Mutations at the interface between a nanobody and a BTB domain-containing protein

The target was a BTB domain-containing protein from Acanthomorphata, the spiny-rayed fishes, and the sequence used may represent only one domain.

Target sequence: MLNLNQTDDNSNPIQDPVSLNVGGEIYTTTLDTLTRCRDSMLGAMFTGQIPVLRDNRGNVFIDRDGKVFRYILNFLRSSSLDLPDDFSELALLRQEADFFQIHPLLEQIHRYEATMPLCLKRGPLGAMIIANFDSKVCVIRF

The binder was a 113-residue nanobody, numbered sequentially along its chain rather than by an antibody scheme.

Starting sequence: DVQLQASGGGSVQAGGSLRLSCVASQNLSDFPSMGWYRQVPGSQRERVALINSRFILYAGSVEGRFTISRDNAKNSIYLQMNNLKPEDSAVYYCRAFSDDYYWGQGTQVTVSS

Folding the sequences together gives this model.
């Protein structure tokens, strides 16, 4: 449990555009985007309730996986979980959404998982299974 | 249907204490985030305290005086309010999040000087 009442965080107020360093990946966005989910860790950080770290270049630093953070940020921008068809990092994305406590995103990931077909596991021979009749059909090859 | 029943409000003199309770109709494990909000007439509800699996947040005006807690066995969250001030007078609401936000009935807290 974090102690959130102790910070000397106003040497420089955070202003748009906000530059983030997430695990070495640089993102540029707005305070409005970052605080879209006010009850999230990002919402708390960028409304001054949780102290922020900075890297040597002055970016707000977040010691988390930077590559899946783009999907977190895109969700905050659009309120929609949009993943590429071959997205393979869903478990990691769920872990990061949980870390940031972005509950609307966790709900959409849960719904995505609940409707995700038990379909193609690409083996060496390309074996596939049809698993979802609600919105997608996967091709079986024997 | 989710129901939240808040209780424990009342009148107290400044410097006193009150403990609010909020009982959920479902297991608390179904609610990843819960919190307490308060409202005075003519104002928006403001967050007083929030608890989830990663952190607890307090409004700056109550930090150090109020404590939020969960008791999964009693299906309840609590707000222990110490060193109460007249500006803490408000209707207090509990809120839970699962797939949507759910609000309890308010409980009035009145602090006299």
């Amino acid at each position: 449990m974090l102690n959130l009442n102790q910070t000397d965080d106003n040497s420089n107020p955070i202003q748009d555009p906000v530059s983030l360093n997430v695990g070495g990946e640089i993102y540029t966005t707005t305070l409005d985007t970052l605080t879209r989910c006010r009850d999230s860790m990002l919402g708390a950080m960028f409304t001054g309730q949780i102290p922020v770290l900075r890297d040597n270049r002055g970016n707000v630093f977040i010691d988390r996986d930077g590559k899946v953070f783009r999907y977190i940020l895109n969700f905050l921008r659009s309120s929609s979980l949009d993943l590429p068809d071959d997205f393979s990092e869903l478990a990691l994305l769920r872990q990061e959404a949980d870390f940031f406590q972005i509950h609307p995103l966790l709900e959409q990931i849960h719904r995505y998982e609940a409707t995700m077909p038990l379909c193609l596991k690409r083996g060496p021979l390309g074996a596939m299974i049809i698993a979802n009749f609600d919105s997608k059909v996967c091709v079986i090859r024997f | 249907d989710v129901q939240l029943q808040a209780s424990g409000g009342g009148s107290v003199q400044a410097g006193g204490s009150l403990r609010l309770s909020c009982v959920a109709s479902q297991n608390l494990s179904d609610f990843p985030s819960m919190g307490w909000y308060r409202q005075v007439p003519g104002s928006q509800r403001e967050r007083v305290a929030l608890i989830n699996s990663r952190f607890i947040l307090y409004a700056g005006s109550v930090e150090g005086r109020f404590t939020i807690s969960r008791d999964n066995a009693k299906n309840s969250i609590y707000l222990q309010m110490n060193n109460l001030k007249p500006e803490d007078s408000a209707v207090y609401y509990c809120r839970a999040f699962s797939d949507d936000y759910y609000w309890g009935q308010g409980t009035q807290v009145t602090v006299s000087s």

The site on the target combined loop residues, including Asp39, Ser40 and Gln101, with helical positions such as Met41, Phe99, His103 and Glu107. All structures and outcomes were computed, so every statement about binding is a prediction rather than a measurement. Each trial was compared with the parent sequence, the best design up to that point.

Trial 1. Mutating tyrosine 101 to serine in CDR3 gave a variant that scored far below the parent sequence. The tyrosine had made no stable contact with the target, yet without it the nanobody could not be placed reliably. The contacts did not explain this loss.

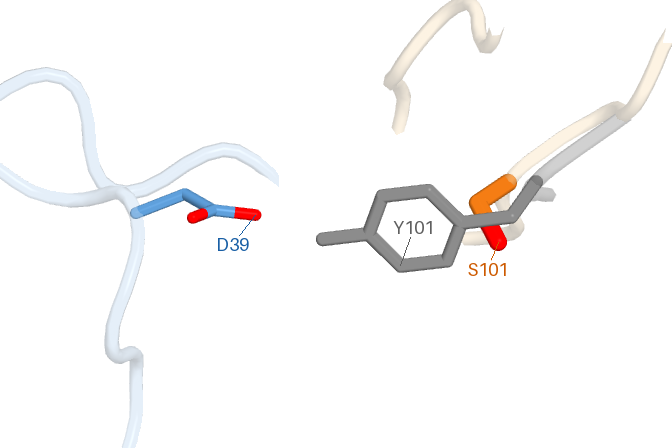
Tyrosine 101 to serine is shown with target Asp39, with the old side chain in gray, the new in orange and target residues in blue. Only one of the repeated predictions is pictured each time, with dashes for its possible hydrogen bonds; the text goes by what most predictions agree on, which may be fewer bonds.

Trial 2. Phenylalanine 55 to histidine, leucine 57 to phenylalanine and serine 98 to arginine together scored far below the parent sequence. In CDR2, Phe55 had rested against target Met41 and Gln101, and Leu57 against target Leu4 and Ala44, while Ser98 in CDR3 had only grazed target Glu107. No dependable binding mode emerged. Added polarity or bulk in CDR2 may have disturbed the packing, but no single mutation could be blamed.

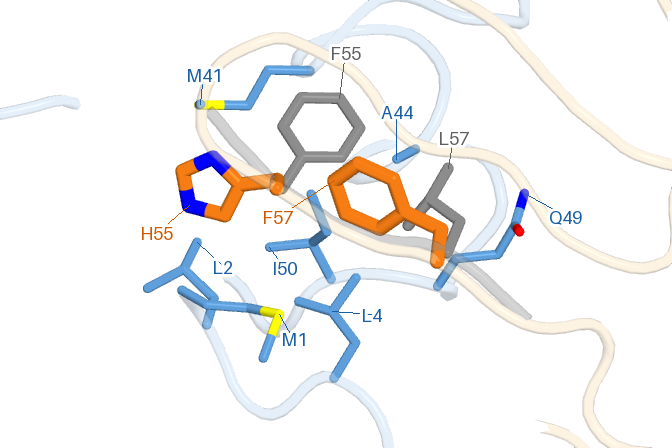
Phenylalanine 55 to histidine and leucine 57 to phenylalanine are overlaid on the earlier pose, near target Leu4, Met41 and Ala44.

Trial 3. Serine 33 to arginine, in CDR1, scored below the parent sequence. The serine had lain against target His103, where a long, charged side chain may have lacked room, although the variant's placement was too uncertain to confirm this.

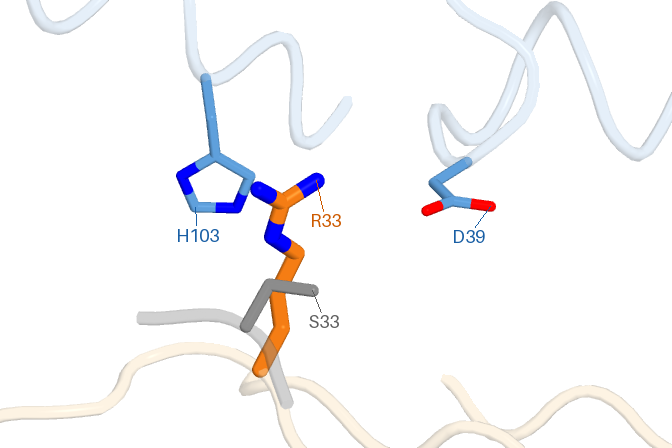
Serine 33 to arginine is shown with target Asp39 and His103.

Trial 4. With aspartate 100 changed to threonine in CDR3, the design scored above the parent sequence and replaced it. The aspartate had lacked a steady partner, whereas the threonine hydrogen-bonded to target Glu107, plausibly because a neutral hydroxyl suits a carboxylate that would repel another acid. Binder Tyr101 also gained a hydrogen bond to target His103 and binder Leu57 met target Asp39, while binder Ser33 no longer packed against target His103.

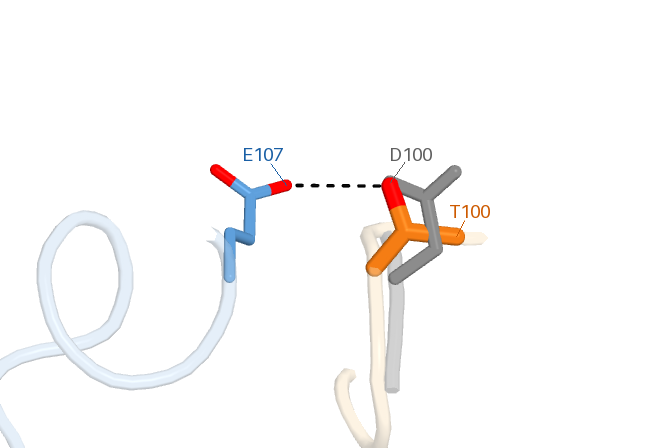
Aspartate 100 to threonine is shown beside target Glu107, with the old binder overlaid on the new pose.

Trial 5. Phenylalanine 31 to isoleucine, serine 98 to tyrosine and aspartate 99 to tyrosine jointly scored above the parent sequence, and all three were carried forward. Binder positions 31 and 98 made no consistent target contact before or after. Binder position 99, in CDR3, lay against target His110 in both designs. An aromatic ring may have offered that histidine a broader surface, but its contribution was not isolated.

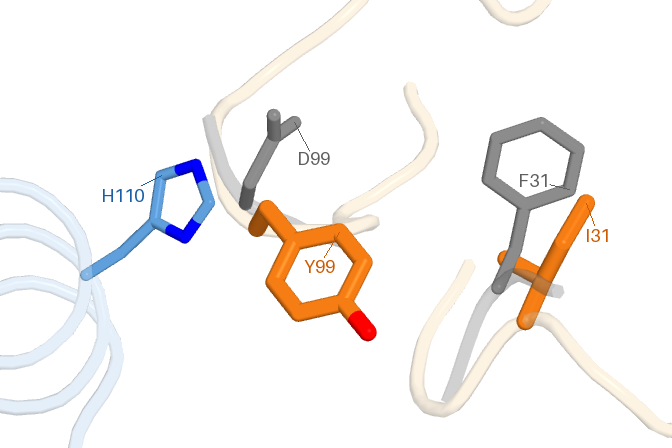
Aspartate 99 to tyrosine and phenylalanine 31 to isoleucine are shown with target His110.

Trial 6. Phenylalanine 55 to leucine scored far below the parent sequence. The ring had spanned target Ser40, Met41 and Gln101, whereas leucine reached only Met41. New contacts elsewhere, including a backbone hydrogen bond between binder Arg54 and target Leu2 and a salt bridge between binder Arg95 and target Asp39, did not compensate. This suggested that the position needed the breadth of the ring as well as hydrophobicity.

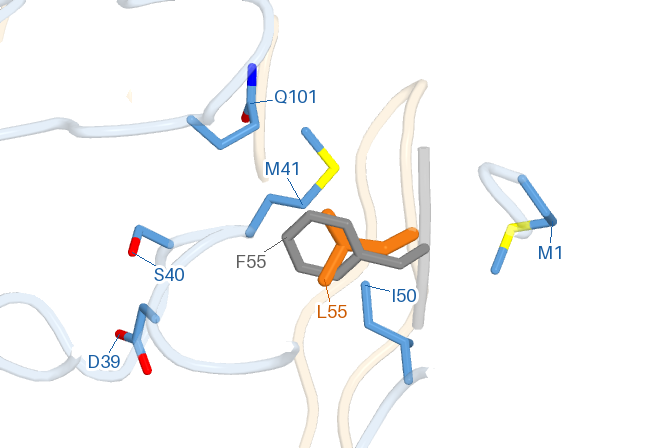
Phenylalanine 55 to leucine is shown near target Ser40, Met41 and Gln101.

Trial 7. The combination of serine 33 to leucine, arginine 54 to lysine and tyrosine 99 to phenylalanine scored far below the parent sequence. Previously, binder Ser33 had brushed target Gln101 and His103, binder Arg54 had lain against target Met41 and Phe99, and binder Tyr99 had met target His110. The variant found no reliable orientation. Crowding at position 33 would agree with trial 3, but the other mutations could equally have contributed.

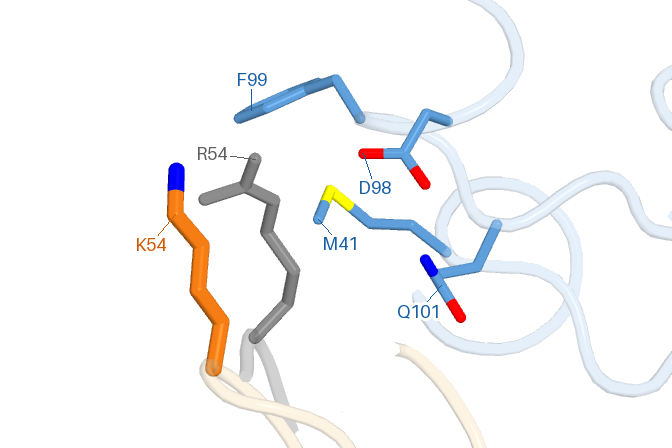
Arginine 54 to lysine is overlaid on the earlier pose, with target Met41, Asp98, Phe99 and Gln101.

Trial 8. A variant carrying phenylalanine 55 to isoleucine, leucine 57 to tyrosine and tyrosine 101 to arginine also scored far below the parent sequence. Binder Phe55 had covered target Ser40, Met41 and Gln101, and binder Leu57 had touched target Asp39, Ala44 and Gln49. Binder Tyr101 had packed against target His103 and Glu107, hydrogen-bonding to the former. No trustworthy complex was predicted, perhaps because two rings were removed that had each proved sensitive to replacement alone.

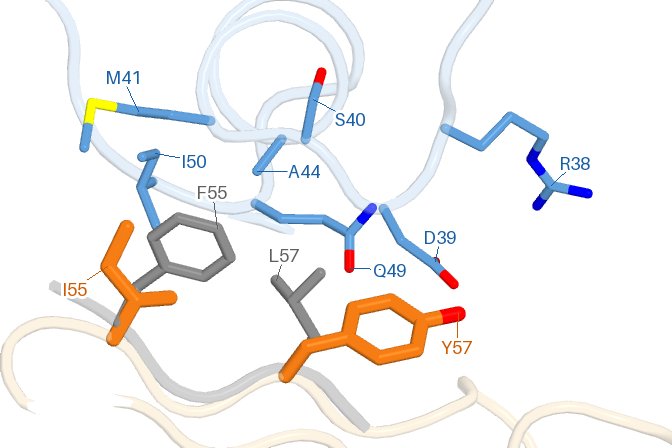
Phenylalanine 55 to isoleucine and leucine 57 to tyrosine are overlaid on the earlier pose, near target Asp39, Met41, Ala44 and Gln49.

Trial 9. Isoleucine 31 to phenylalanine, proline 32 to threonine and phenylalanine 97 to tyrosine together scored below the parent sequence. Binder position 31 still had no steady contact, while position 32 went from skimming target Asp98 and Gln101 to resting on target His103. In CDR3, Phe97 had packed against target His103, Leu106 and Glu107; the tyrosine lost Leu106 but hydrogen-bonded to Glu107. The nanobody shifted, regaining the salt bridge from its Arg95 to target Asp39 but losing contacts from its Leu57, Thr100 and Tyr101. The new hydroxyl may have displaced binder Thr100 from target Glu107.

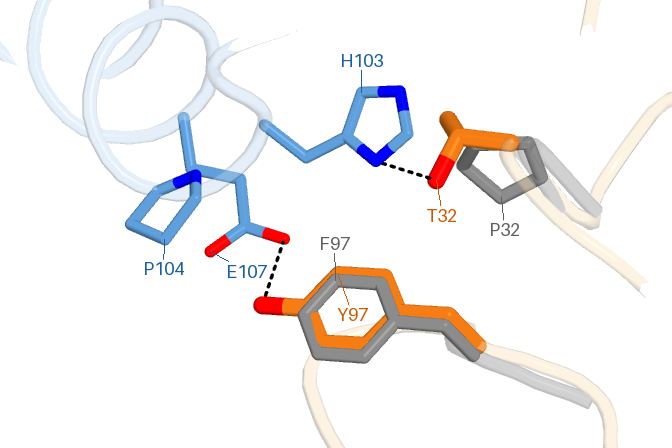
Phenylalanine 97 to tyrosine and proline 32 to threonine are shown near target His103 and Glu107, with the old binder overlaid on the new pose.

Trial 10. Proline 32 to threonine with arginine 54 to valine scored about level with the parent sequence, which was retained. The threonine only skimmed target Asp98, Gln101, His103 and Leu106. The short valine kept the arginine's contact with target Met41 but lost target Phe99, while binder Arg47 gained a hydrogen bond to target Gln49 and binder Leu57 reached target Ile50. A positive charge at position 54 therefore seemed dispensable.

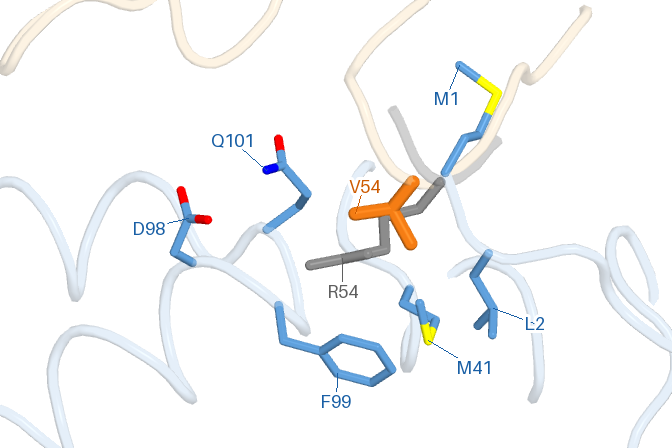
Arginine 54 to valine is shown near target Met41, Asp98, Phe99 and Gln101.

Trial 11. Pairing proline 32 to threonine with arginine 54 to phenylalanine produced a design that scored above the parent sequence and succeeded it. The threonine again made only glancing contacts, but the new ring kept target Met41 and Phe99 and added target Asp98 and Gln101. Since this variant differed from the preceding one only at position 54, its advantage lay with the phenylalanine, which probably filled this partly nonpolar patch more completely.

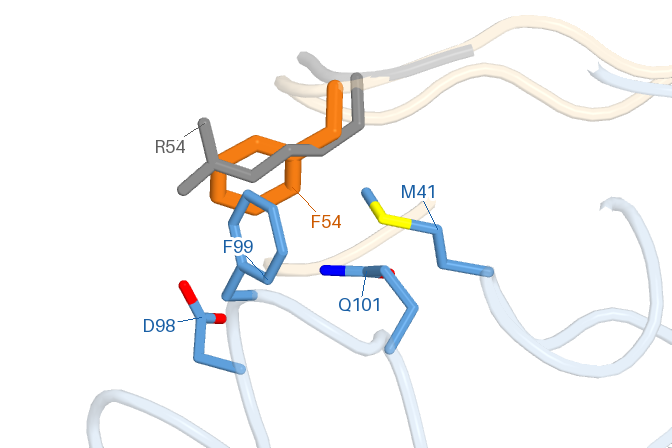
Arginine 54 to phenylalanine is shown with target Met41, Asp98, Phe99 and Gln101.

Trial 12. Asparagine 52 to histidine and tyrosine 101 to histidine scored far below the parent sequence. In CDR2, His52 preserved the asparagine's hydrogen bond to target Gln101 and added one to the backbone of target Asp39. Binder His101 stayed against target His103 but lost the tyrosine's hydrogen bond. Binder Thr32 gained hydrogen bonds to target Asp98 and Gln101, while binder Phe54 lost target Met41 and Gln101. The added polar contacts apparently could not offset these losses.

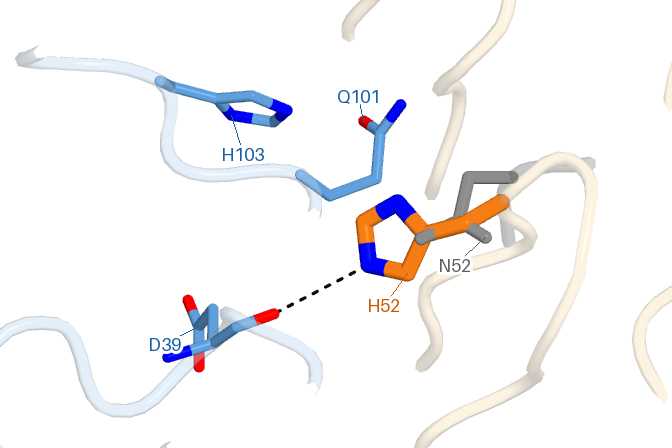
Asparagine 52 to histidine is shown with target Asp39, Gln101 and His103.

Trial 13. Combining phenylalanine 54 to arginine, phenylalanine 97 to tyrosine and threonine 100 to proline scored far below the parent sequence. These mutations altered the binder's packing around target Phe99 and Leu106 and removed the hydroxyl that had bonded to target Glu107. No credible arrangement of the complex remained, and their separate effects were unresolved.

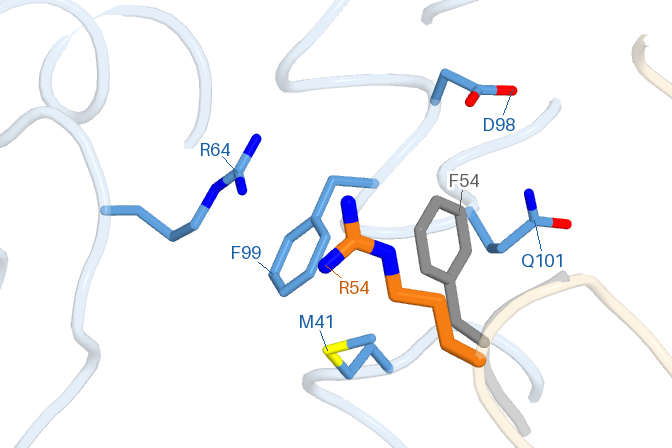
Phenylalanine 54 to arginine is overlaid on the earlier pose, near target Met41, Asp98, Phe99 and Gln101.

Trial 14. Phenylalanine 97 to tryptophan scored below the parent sequence. The larger ring kept target His103 but lost target Leu106 and Glu107, and the hydrogen bond from binder Thr100 disappeared. Tyrosine had been accompanied by the loss of the same bond, suggesting little room beyond a phenyl ring.

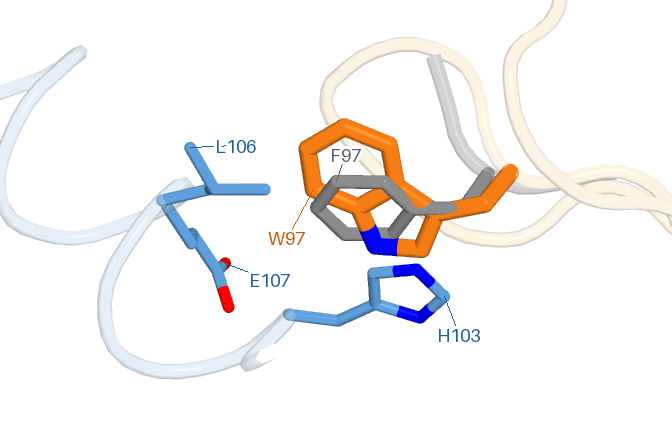
Phenylalanine 97 to tryptophan is shown with target His103, Leu106 and Glu107.

Trial 15. Phenylalanine 55 to leucine with threonine 100 to arginine scored far below the parent sequence. The leucine held none of the ring's contacts, and binder Leu57 lost target Asp39. Despite its complementary charge, the arginine only grazed target Glu107, where threonine had hydrogen-bonded. Leucine alone had been very costly in trial 6, so the arginine's share was uncertain.

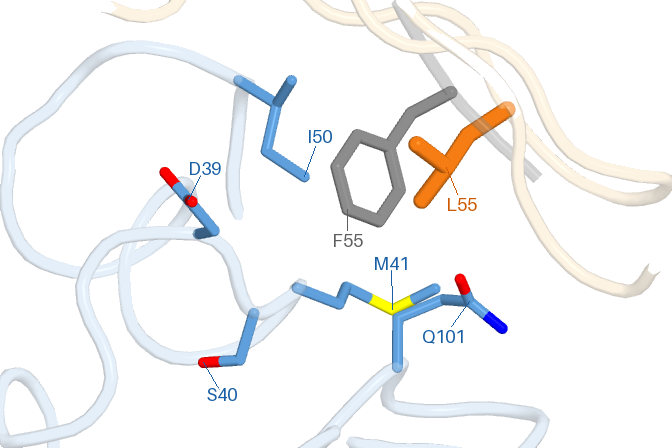
Phenylalanine 55 to leucine is shown near target Asp39, Ser40, Met41 and Gln101.

The best design came from trial 11. It carried Ile31, Thr32, Phe54, Tyr98, Tyr99 and Thr100, scored far above the starting sequence and had a confidently predicted interface.

Final sequence: DVQLQASGGGSVQAGGSLRLSCVASQNLSDITSMGWYRQVPGSQRERVALINSFFILYAGSVEGRFTISRDNAKNSIYLQMNNLKPEDSAVYYCRAFYYTYYWGQGTQVTVSS

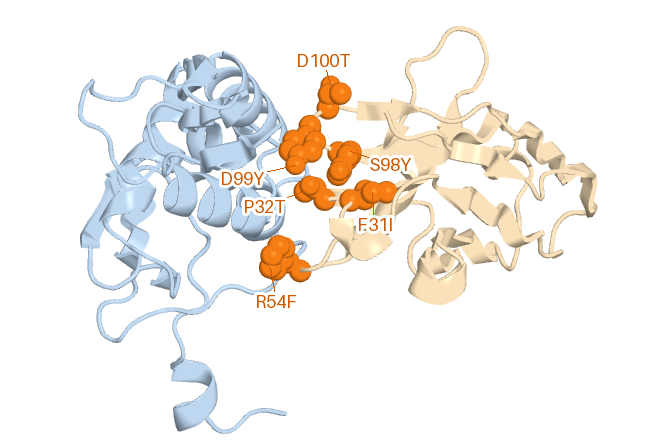
The final complex is shown with the target in pale blue, the binder in pale orange and the side chains that differ from the start as orange spheres.

The predictions favored a binder with two aromatic patches. In CDR2, Phe54 and Phe55 covered the target surface around Met41 and Gln101, supported by a hydrogen bond from Asn52, packing from Leu50 and Leu57, and a salt bridge from framework Arg47 to target Asp39. In CDR3, the preferred residues were phenylalanine at 97 against target His103 and Leu106, a neutral hydroxyl at 100 for target Glu107, and tyrosine at 101 for target His103, with binder Tyr99 resting on target His110. The computed results argued against aliphatic replacements for binder Phe55, larger rings at 97, an acid at 100, loss of Tyr101 and, more tentatively, bulk at 33. Extra hydrogen bonds or salt bridges did not rescue variants that gave up aromatic packing.